The target is an antibiotic biosynthesis monooxygenase from Victivallales, or possibly one domain of it. Its binding site consists mainly of a strand near the C-terminus and the hydrophobic faces of neighbouring strands.

Target sequence: MFKLVVVVQTLPEKAEAFEEMVRPLIENSRREKGNISYDVLPDVLHQNTYLILETWENDKALEEHKATRHYLDFAESVNGYIAAPLVLYRVEPKKVSLF

Starting minibinder, 75 residues: DEANFSGDPIYELEIIAESENPSEPFDLDDPEYRRQWLRITPFLAEEFIRENDLEDVDVLVEFLPGGRANIRFYR

Modelled complex:
């Protein structure tokens, strides 16, 4: 189990359109067997900025996600909405010691 | 105010930044990516504390070369 964080900076005039565009991505991603959670949240401290927050069971689940129509539709469209390239932050929890 | 975190943490989050487009270079010295690190690490720490019911933990964030960071939790 691991998390992904994608920081999205939209063009100012595209922020509301981006929110509408990602709705099918959120809804359909949550229905994937290997998805634990999928959310898109606005960053109130930075205008036109969103976090895509994903939790997946394993790398196979993520690979299957990237083959879906809802992912591909997003990937094909997103460049028309963004002001900067997307960067993915992969987060891996490790339990270091027992309590 | 600043504690010595020389003991063992109870949890660690390892964070690795990757480009969504593998054919494009990822420049870790770009100020935009440094700002993103500062935005996301407090959020991830707070979320992890809540999800795991961690109480009275101290948090240390370490930024590493190669688009990496660690968030460590100490009691």
């Amino acid at each position: 189990m691991f998390k992904l964080v994608v920081v999205v900076q939209t063009l100012p005039e595209k922020a509301e359109a981006f929110e509408e565009m990602v709705r099918p991505l959120i809804e359909n991603s949550r229905r994937e067997k290997g998805n634990i959670s999928y959310d898109v949240l606005p960053d109130v401290l930075h205008q036109n900025t969103y976090l895509i927050l994903e939790t997946w069971e394993n790398d196979k689940a993520l690979e299957e996600h990237k083959a879906t129509r809802h992912y591909l539709d997003f990937a094909e469209s997103v460049n028309g909405y963004i002001a900067a390239p997307l960067v993915l932050y992969r987060v891996e929890p490790k339990k270091v010691s027992l309590f | 105010d600043e504690a010595n975190f020389s003991g063992d943490p109870i949890y660690e989050l390892e964070i690795i930044a990757e480009s969504e487009n593998p054919s494009e270079p990822f420049d870790l010295d770009d100020p935009e990516y440094r700002r993103q690190w500062l935005r996301i690490t407090p959020f991830l720490a707070e979320e992890f504390i809540r999800e795991n019911d961690l109480e009275d933990v101290d948090v240390l964030v370490e930024f590493l070369p190669g688009g990496r960071a660690n968030i460590r939790f100490y009691r």

The binder's first strand pairs with the target strand through backbone hydrogen bonds, and its first helix lies across the adjoining sheet. All structures and binding changes here are computed, with none measured in the laboratory. Every mutation is in the binder, and each mutant is built from and compared with the best design so far, called the reference.

## Mutant 1

After mutation of leucine 13 to phenylalanine and phenylalanine 43 to methionine, the binder is predicted to hold the target more loosely than the reference does. Strand residue 13 still contacts target Val91 and Pro93, while helix residue 43 trades target Leu53 for Val5 and Leu51. The binder loses its contacts with target Val96 and a salt bridge to target Lys94, despite new contacts with that lysine. The larger ring at 13 may disturb the end of the strand pairing, but either mutation could be responsible.

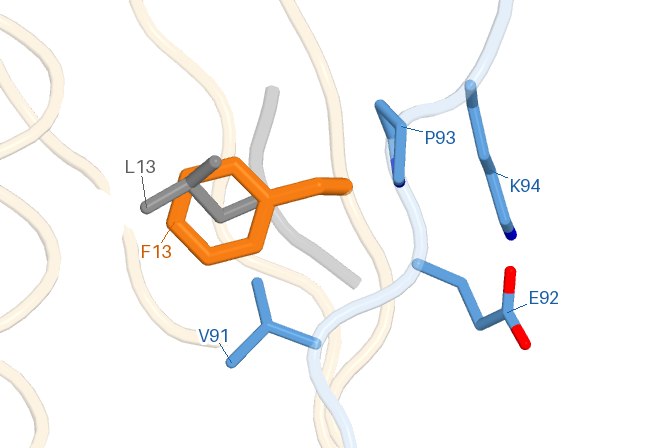
Leucine 13 to phenylalanine near target Val91 and Pro93, with the old side chain gray, the new one orange and target residues blue. The close-ups each come from a single predicted structure, whose polar contacts are dashed; the text goes by what most predictions agree on, which may be fewer bonds.

## Mutant 2

According to the prediction, arginine 39 to serine makes the binder no better or worse at holding the target. In the helix, Arg39 forms a salt bridge with target Asp43 and rests against target His46; the short serine keeps neither contact. The pair probably adds little, as is common for salt bridges that compete with water.

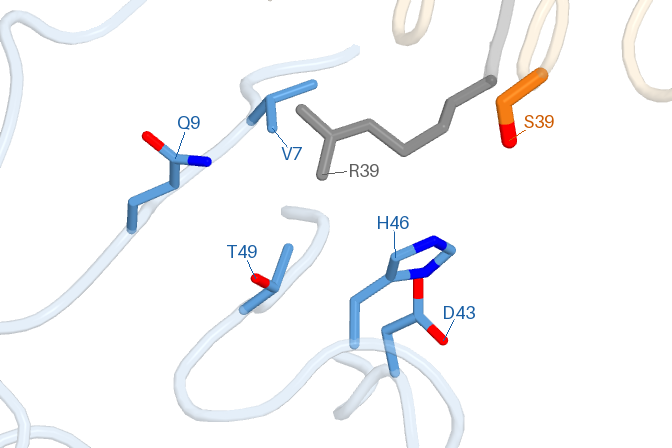
Arginine 39 to serine, with target Asp43 and His46.

## Mutant 3

Glutamate 32 to aspartate counts as neutral for predicted binding. This helix mutation keeps the charge but shortens the side chain by one carbon, and the hydrogen bond to target Gln9 disappears. That bond seems dispensable.

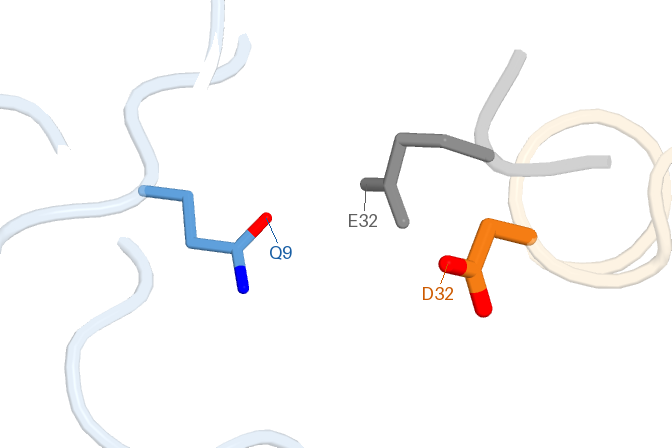
Glutamate 32 to aspartate, with target Gln9.

## Mutant 4

With isoleucine 15 to valine and glutamate 24 to arginine, the modelled binder appears to bind more tightly. Valine, a β-branched residue well suited to strands, keeps the contacts with target Tyr89 and Val91. Loop residue 24, previously without a lasting contact, now reaches target Ile82. Binder Phe43 also gains target Leu51, while binder Glu32 loses its hydrogen bond. A closer fit at 15 or the new loop contact could explain the gain. Both mutations enter the reference.

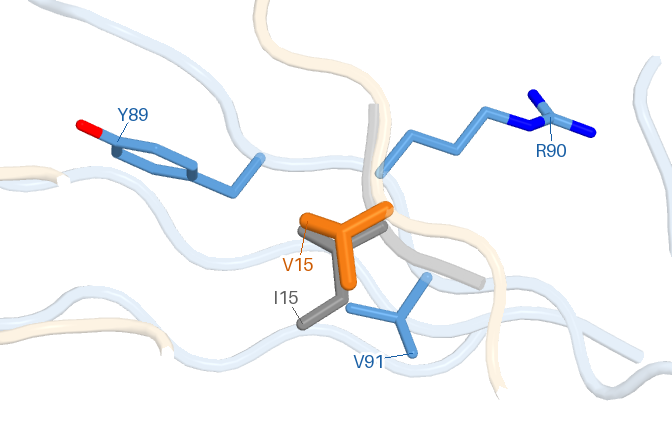
Isoleucine 15 to valine, with target Tyr89, Arg90 and Val91.

## Mutant 5

Between the reference and a mutant with leucine 13 to tyrosine and glutamine 36 to leucine, the better predicted binder is the reference, by far. The mutant cannot be placed reliably on the target. In the reference, helix residue Gln36 lies against target Val7 and Tyr89 and hydrogen-bonds to the latter, which leucine's side chain cannot do. Tyrosine at strand position 13 may also crowd target Val91 and Pro93, as phenylalanine may in mutant 1.

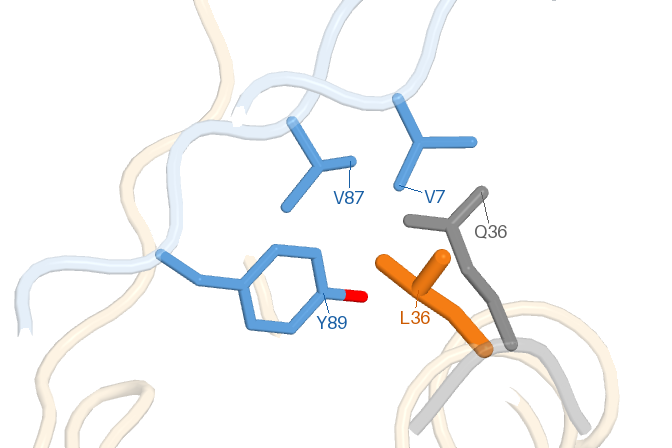
Glutamine 36 to leucine, overlaid on the reference pose, with target Val7, Val87 and Tyr89.

## Mutant 6

After phenylalanine 26 to leucine and leucine 44 to methionine, the binder is expected to grip the target more loosely. Loop residue 26 keeps target Val87 but loses Pro85. Helix residue 44 keeps target Val91 and adds Val5, yet this extra contact brings no net benefit. The loss of a broad ring or the greater flexibility of methionine may account for the decline.

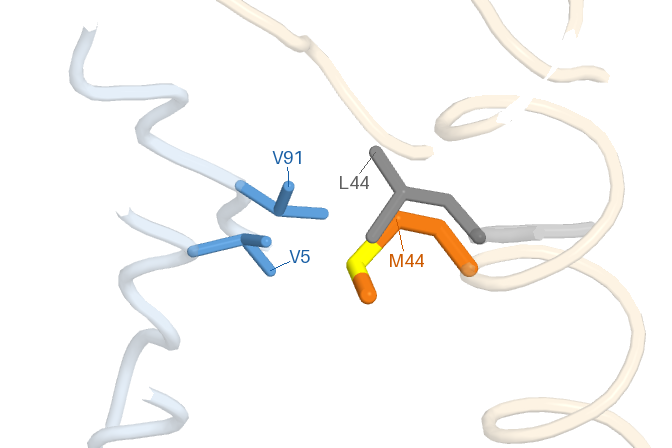
Leucine 44 to methionine, with target Val5 and Val91.

## Mutant 7

According to the prediction, tryptophan 37 to phenylalanine leaves the hold on the target about the same. Both rings lie against target Tyr89 from the binder's helix, suggesting that the smaller aromatic supplies enough surface.

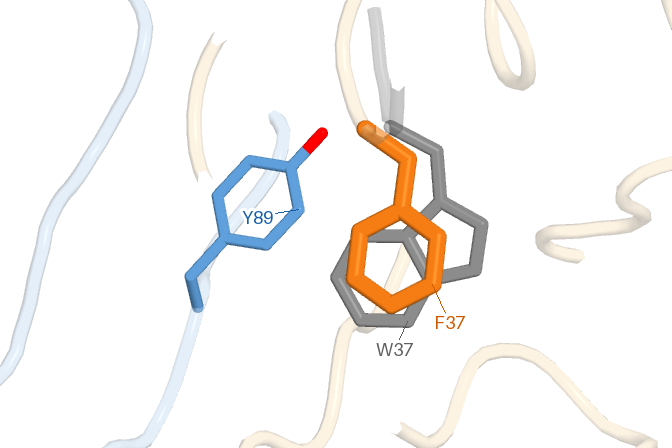
Tryptophan 37 to phenylalanine, with target Tyr89.

## Mutant 8

Glutamate 18 to threonine with leucine 44 to aspartate counts as a large loss for predicted binding. No reliable binding arrangement emerges. Strand residue Glu18 bonds to target Leu88 through its backbone, which threonine could also do. Aspartate is the likelier cause, since it puts a charge where helix residue Leu44 meets the nonpolar target Val91, although neither mutation is tested alone.

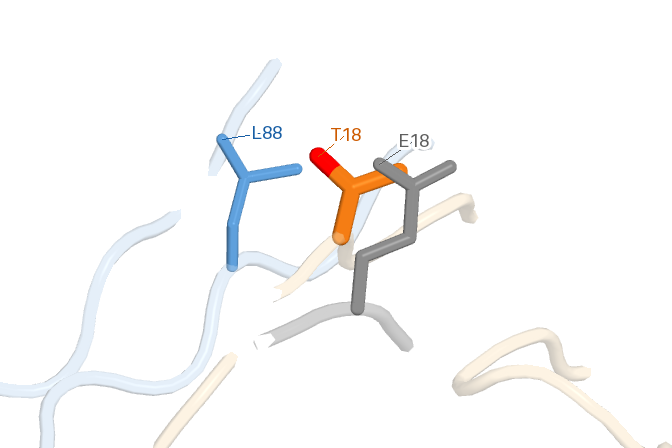
Glutamate 18 to threonine, overlaid on the reference pose, with target Leu88.

## Mutant 9

With isoleucine 10 to glutamate and valine 15 to alanine, the modelled binder appears to bind less tightly. Strand residue 10 only grazes the target in either form. Ala15 gives up valine's packing against target Tyr89 and Val91, merely brushing target Arg90 and Val91. Binder Gln36 also loses its packing against target Tyr89, and binder Phe43 loses target Leu51. Alanine may be too small to support this hydrophobic cluster, though the glutamate could contribute.

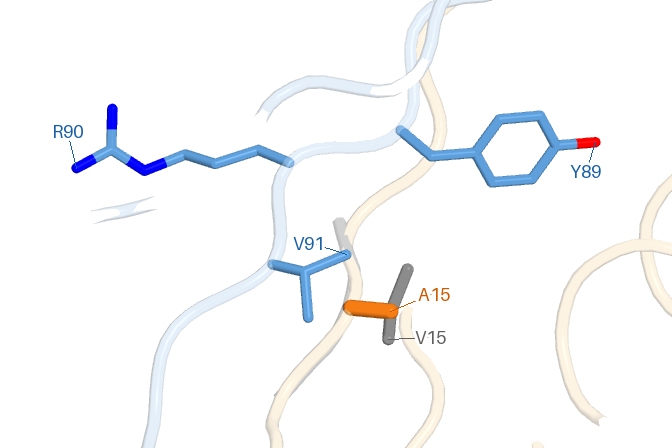
Valine 15 to alanine, with target Tyr89, Arg90 and Val91.

## Mutant 10

Between the reference and a mutant with valine 15 to tryptophan and glutamate 51 to tryptophan, the reference is by far the better predicted binder. The mutant's position on the target is uncertain. Tryptophan probably overfills the space beside target Tyr89 and Val91, which accommodates valine or isoleucine. The second mutation also removes the helix's charge at 51, which pairs with target Lys3, so size at 15 may not be the only cause.

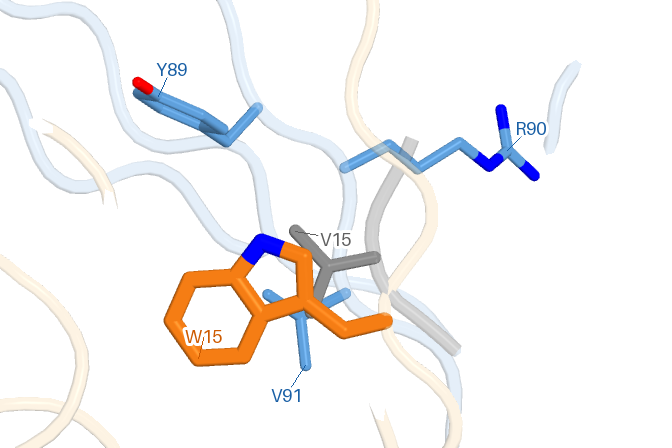
Valine 15 to tryptophan, with target Tyr89, Arg90 and Val91.

## Mutant 11

After serine 19 to arginine and phenylalanine 43 to valine, the binder is predicted to hold the target far more loosely. Strand residue 19 only brushes target Leu86 before and after, and binder Glu18 gains a contact with target Leu88. Val43, however, loses the ring's contacts with target Leu51 and Leu53. Together with mutant 1, this suggests that the helix needs phenylalanine's reach and shape here, although both mutants carry a second mutation.

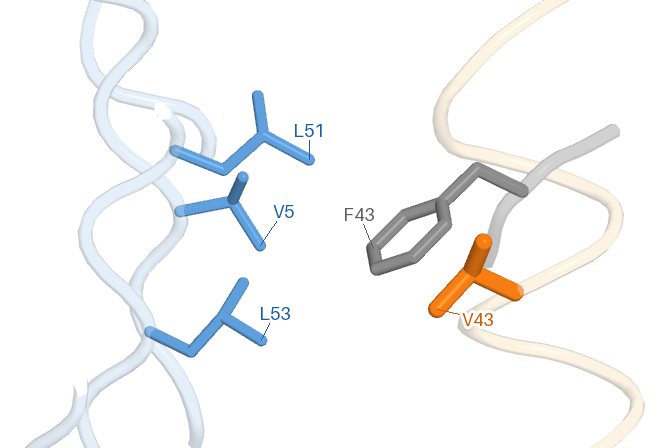
Phenylalanine 43 to valine, with target Val5, Leu51 and Leu53.

## Mutant 12

According to the prediction, arginine 24 to lysine with leucine 28 to valine makes the binder no better or worse at holding the target. Both are loop positions. Residue 24 keeps its positive charge and shifts from target Ile82 to Pro85, while residue 28 has no lasting contact in either form. The particular contact with target Ile82 thus seems unnecessary.

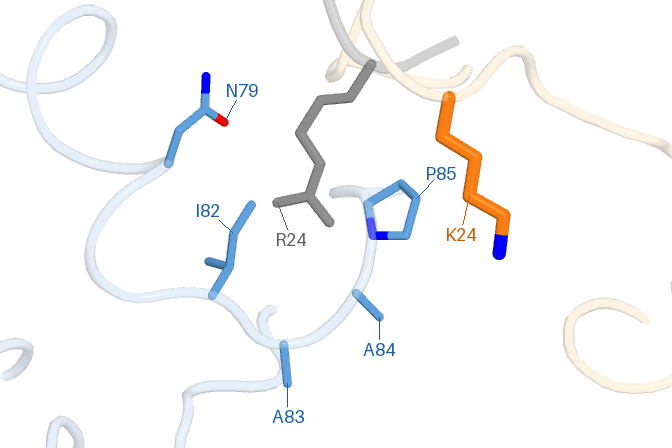
Arginine 24 to lysine, with target Ile82 and Pro85.

## Mutant 13

Isoleucine 16 to threonine with glutamate 20 to methionine counts as a gain for predicted binding. Strand residue 16 retains its backbone hydrogen bond to target Arg90. Loop residue 20 loses a hydrogen bond to target Tyr71 but keeps its backbone bond to target Leu86 and its packing against target Leu86 and Leu88. Methionine plausibly suits these leucines better than a charged side chain does, though threonine may share the credit. Both mutations enter the reference.

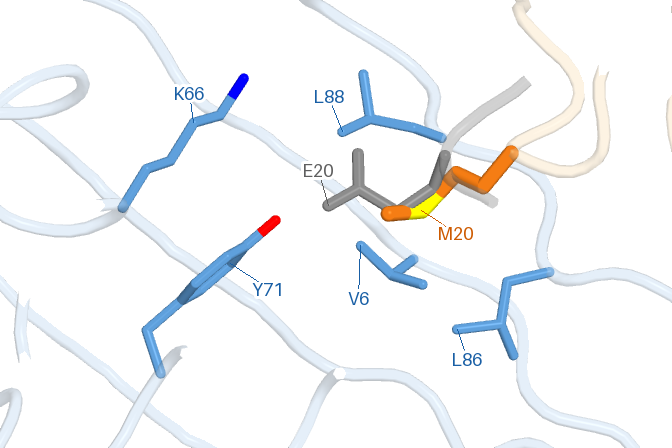
Glutamate 20 to methionine, with target Tyr71, Leu86 and Leu88.

## Mutant 14

With isoleucine 10 to valine and glutamate 46 to alanine, the modelled binder appears to bind about as tightly as the reference. Strand residue 10 grazes target Val96 and Leu98 in place of Lys95 and Val96. Helix residue 46 has no persistent contact either way, so there seems little to lose.

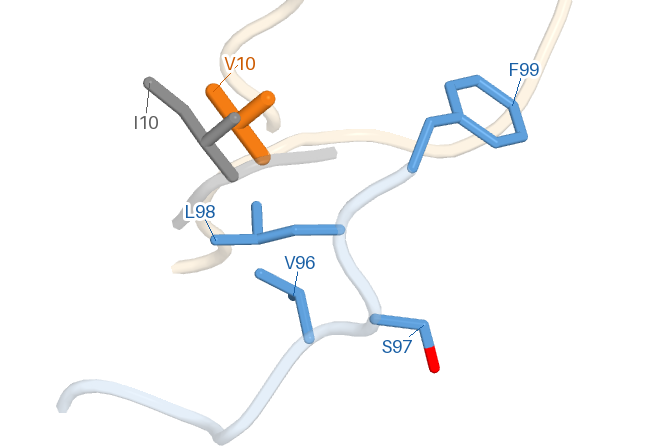
Isoleucine 10 to valine in the double mutant, with target Val96 and Leu98.

## Mutant 15

Between the reference and a mutant with isoleucine 10 to valine alone, neither is the better predicted binder. Both strand residues lightly touch target Lys95 and Val96. This isolates the valine and makes it unlikely that mutant 14 conceals two opposing effects.

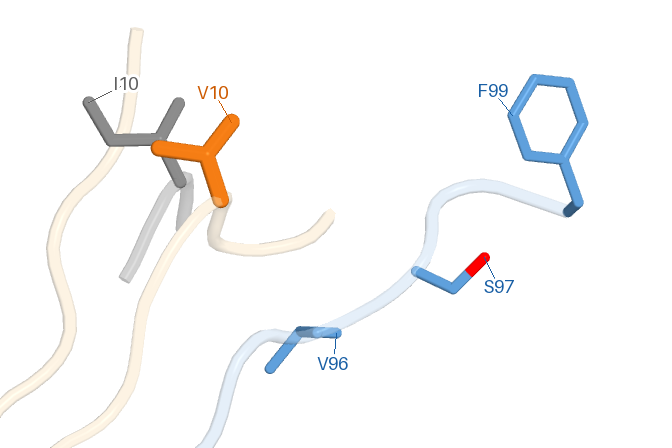
Isoleucine 10 to valine alone, with target Val96, Ser97 and Phe99.

## Mutant 16

After glutamate 18 to isoleucine and glutamate 47 to lysine, the binder is expected to hold the target about as tightly as before. Strand residue 18 keeps its backbone bond to target Leu88, and this tolerance of a branched side chain supports aspartate 44 as the main cause in mutant 8. Helix residue Glu47 only grazes target Lys3 in the reference, and lysine brings a like charge close to it. Any repulsion is apparently small or offset, perhaps by a new contact between binder Pro9 and target Val96.

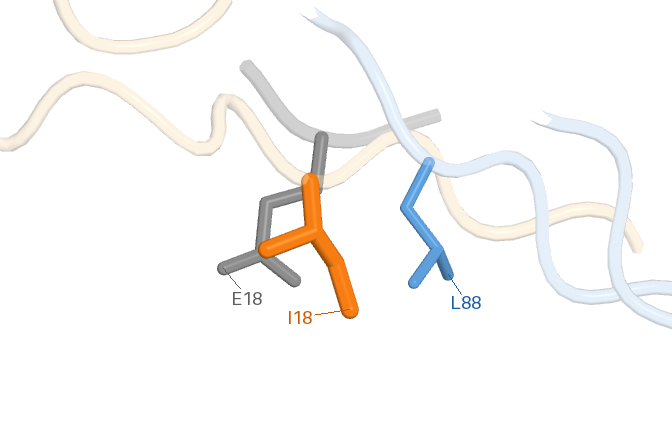
Glutamate 18 to isoleucine, with target Leu88.

## Mutant 17

According to the prediction, asparagine 70 to glutamate leaves the hold on the target about the same. Neither residue makes a lasting contact from this position in the third strand, so the added charge finds no stable partner on the target.

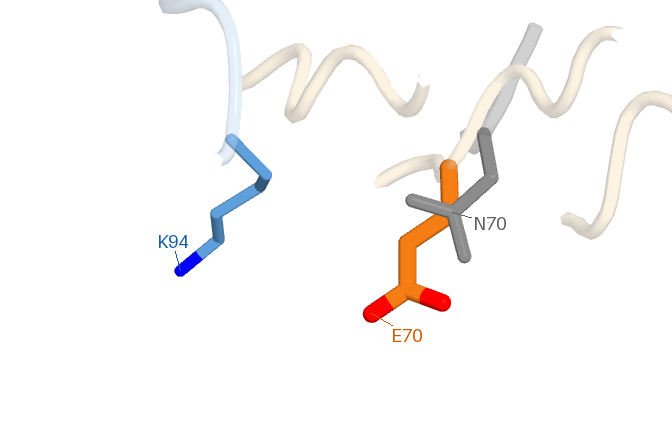
Asparagine 70 to glutamate, with target Lys94.

## Mutant 18

Aspartate 8 to glutamate counts as a gain for predicted binding. The mutation lengthens an acidic side chain in the loop before the first strand. Neither form contacts the target persistently, so the contacts do not explain the result. The mutation enters the reference.

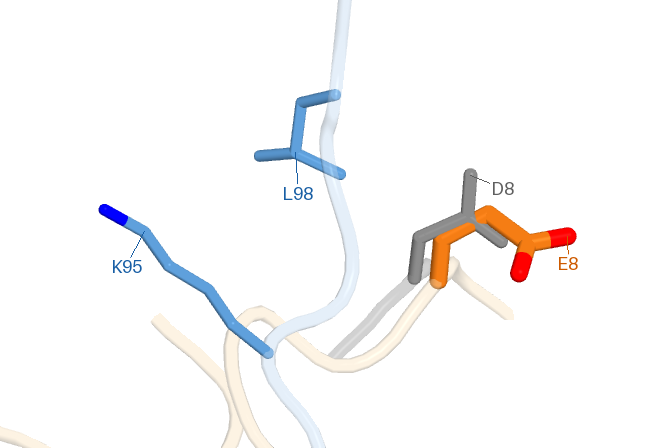
Aspartate 8 to glutamate, with target Lys95 and Leu98.

## Mutant 19

With tyrosine 11 to aspartate and tyrosine 33 to aspartate, the modelled binder appears to bind far less tightly. Strand residue Tyr11 lies against target Lys95, which aspartate only brushes despite its opposite charge. Helix residue 33 loses target Val87. Short acids apparently cannot replace this aromatic packing, though the share of each mutation is unknown.

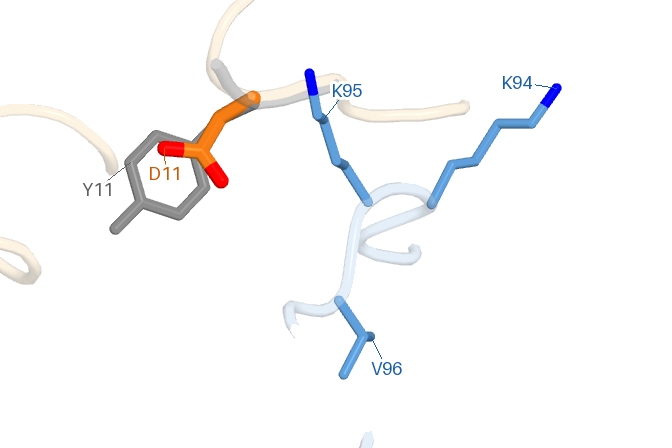
Tyrosine 11 to aspartate, with target Lys94, Lys95 and Val96.

## The resulting design and the target's preferences

The best design is mutant 18, which carries aspartate 8 to glutamate, isoleucine 15 to valine, isoleucine 16 to threonine, glutamate 20 to methionine and glutamate 24 to arginine. It is predicted to bind far better than the starting design, with a confidently modelled interface.

Final sequence: DEANFSGEPIYELEVTAESMNPSRPFDLDDPEYRRQWLRITPFLAEEFIRENDLEDVDVLVEFLPGGRANIRFYR

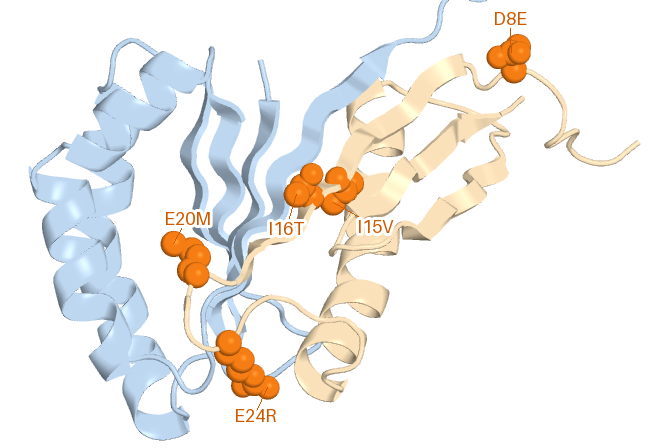
The final complex, with the target pale blue, the binder pale orange and side chains that differ from the start as orange spheres.

The predictions favor continuous backbone pairing between alternate binder residues from 10 to 20 and the target stretch from Val96 back to Leu86. Side chains at 10, 16 and 18 have some latitude, while methionine appears suited to 20, beside target Leu86 and Leu88. Facing target Tyr89, Val91 and Pro93, the favored residues are moderately sized and hydrophobic: leucine at 13 and 44, and valine at 15.

Around this core, the predictions favor phenylalanine at 43 against target Leu51 and Leu53, aromatics at 26 and 33 against target Val87, and tyrosine at 11 against target Lys95. Target Tyr89 accepts either tryptophan or phenylalanine at 37 and hydrogen-bonds with binder Gln36. The polar contacts of binder residues 32 and 39 appear optional, and the salt bridge from 51 to target Lys3 is never tested alone.

The evidence on what to avoid comes from double mutants and is therefore less certain for any one position. The predictions disfavor rings at 13, very small or very large residues at 15, smaller side chains at 26 and 43, and acids in place of the packing residues at 11, 33 and 44.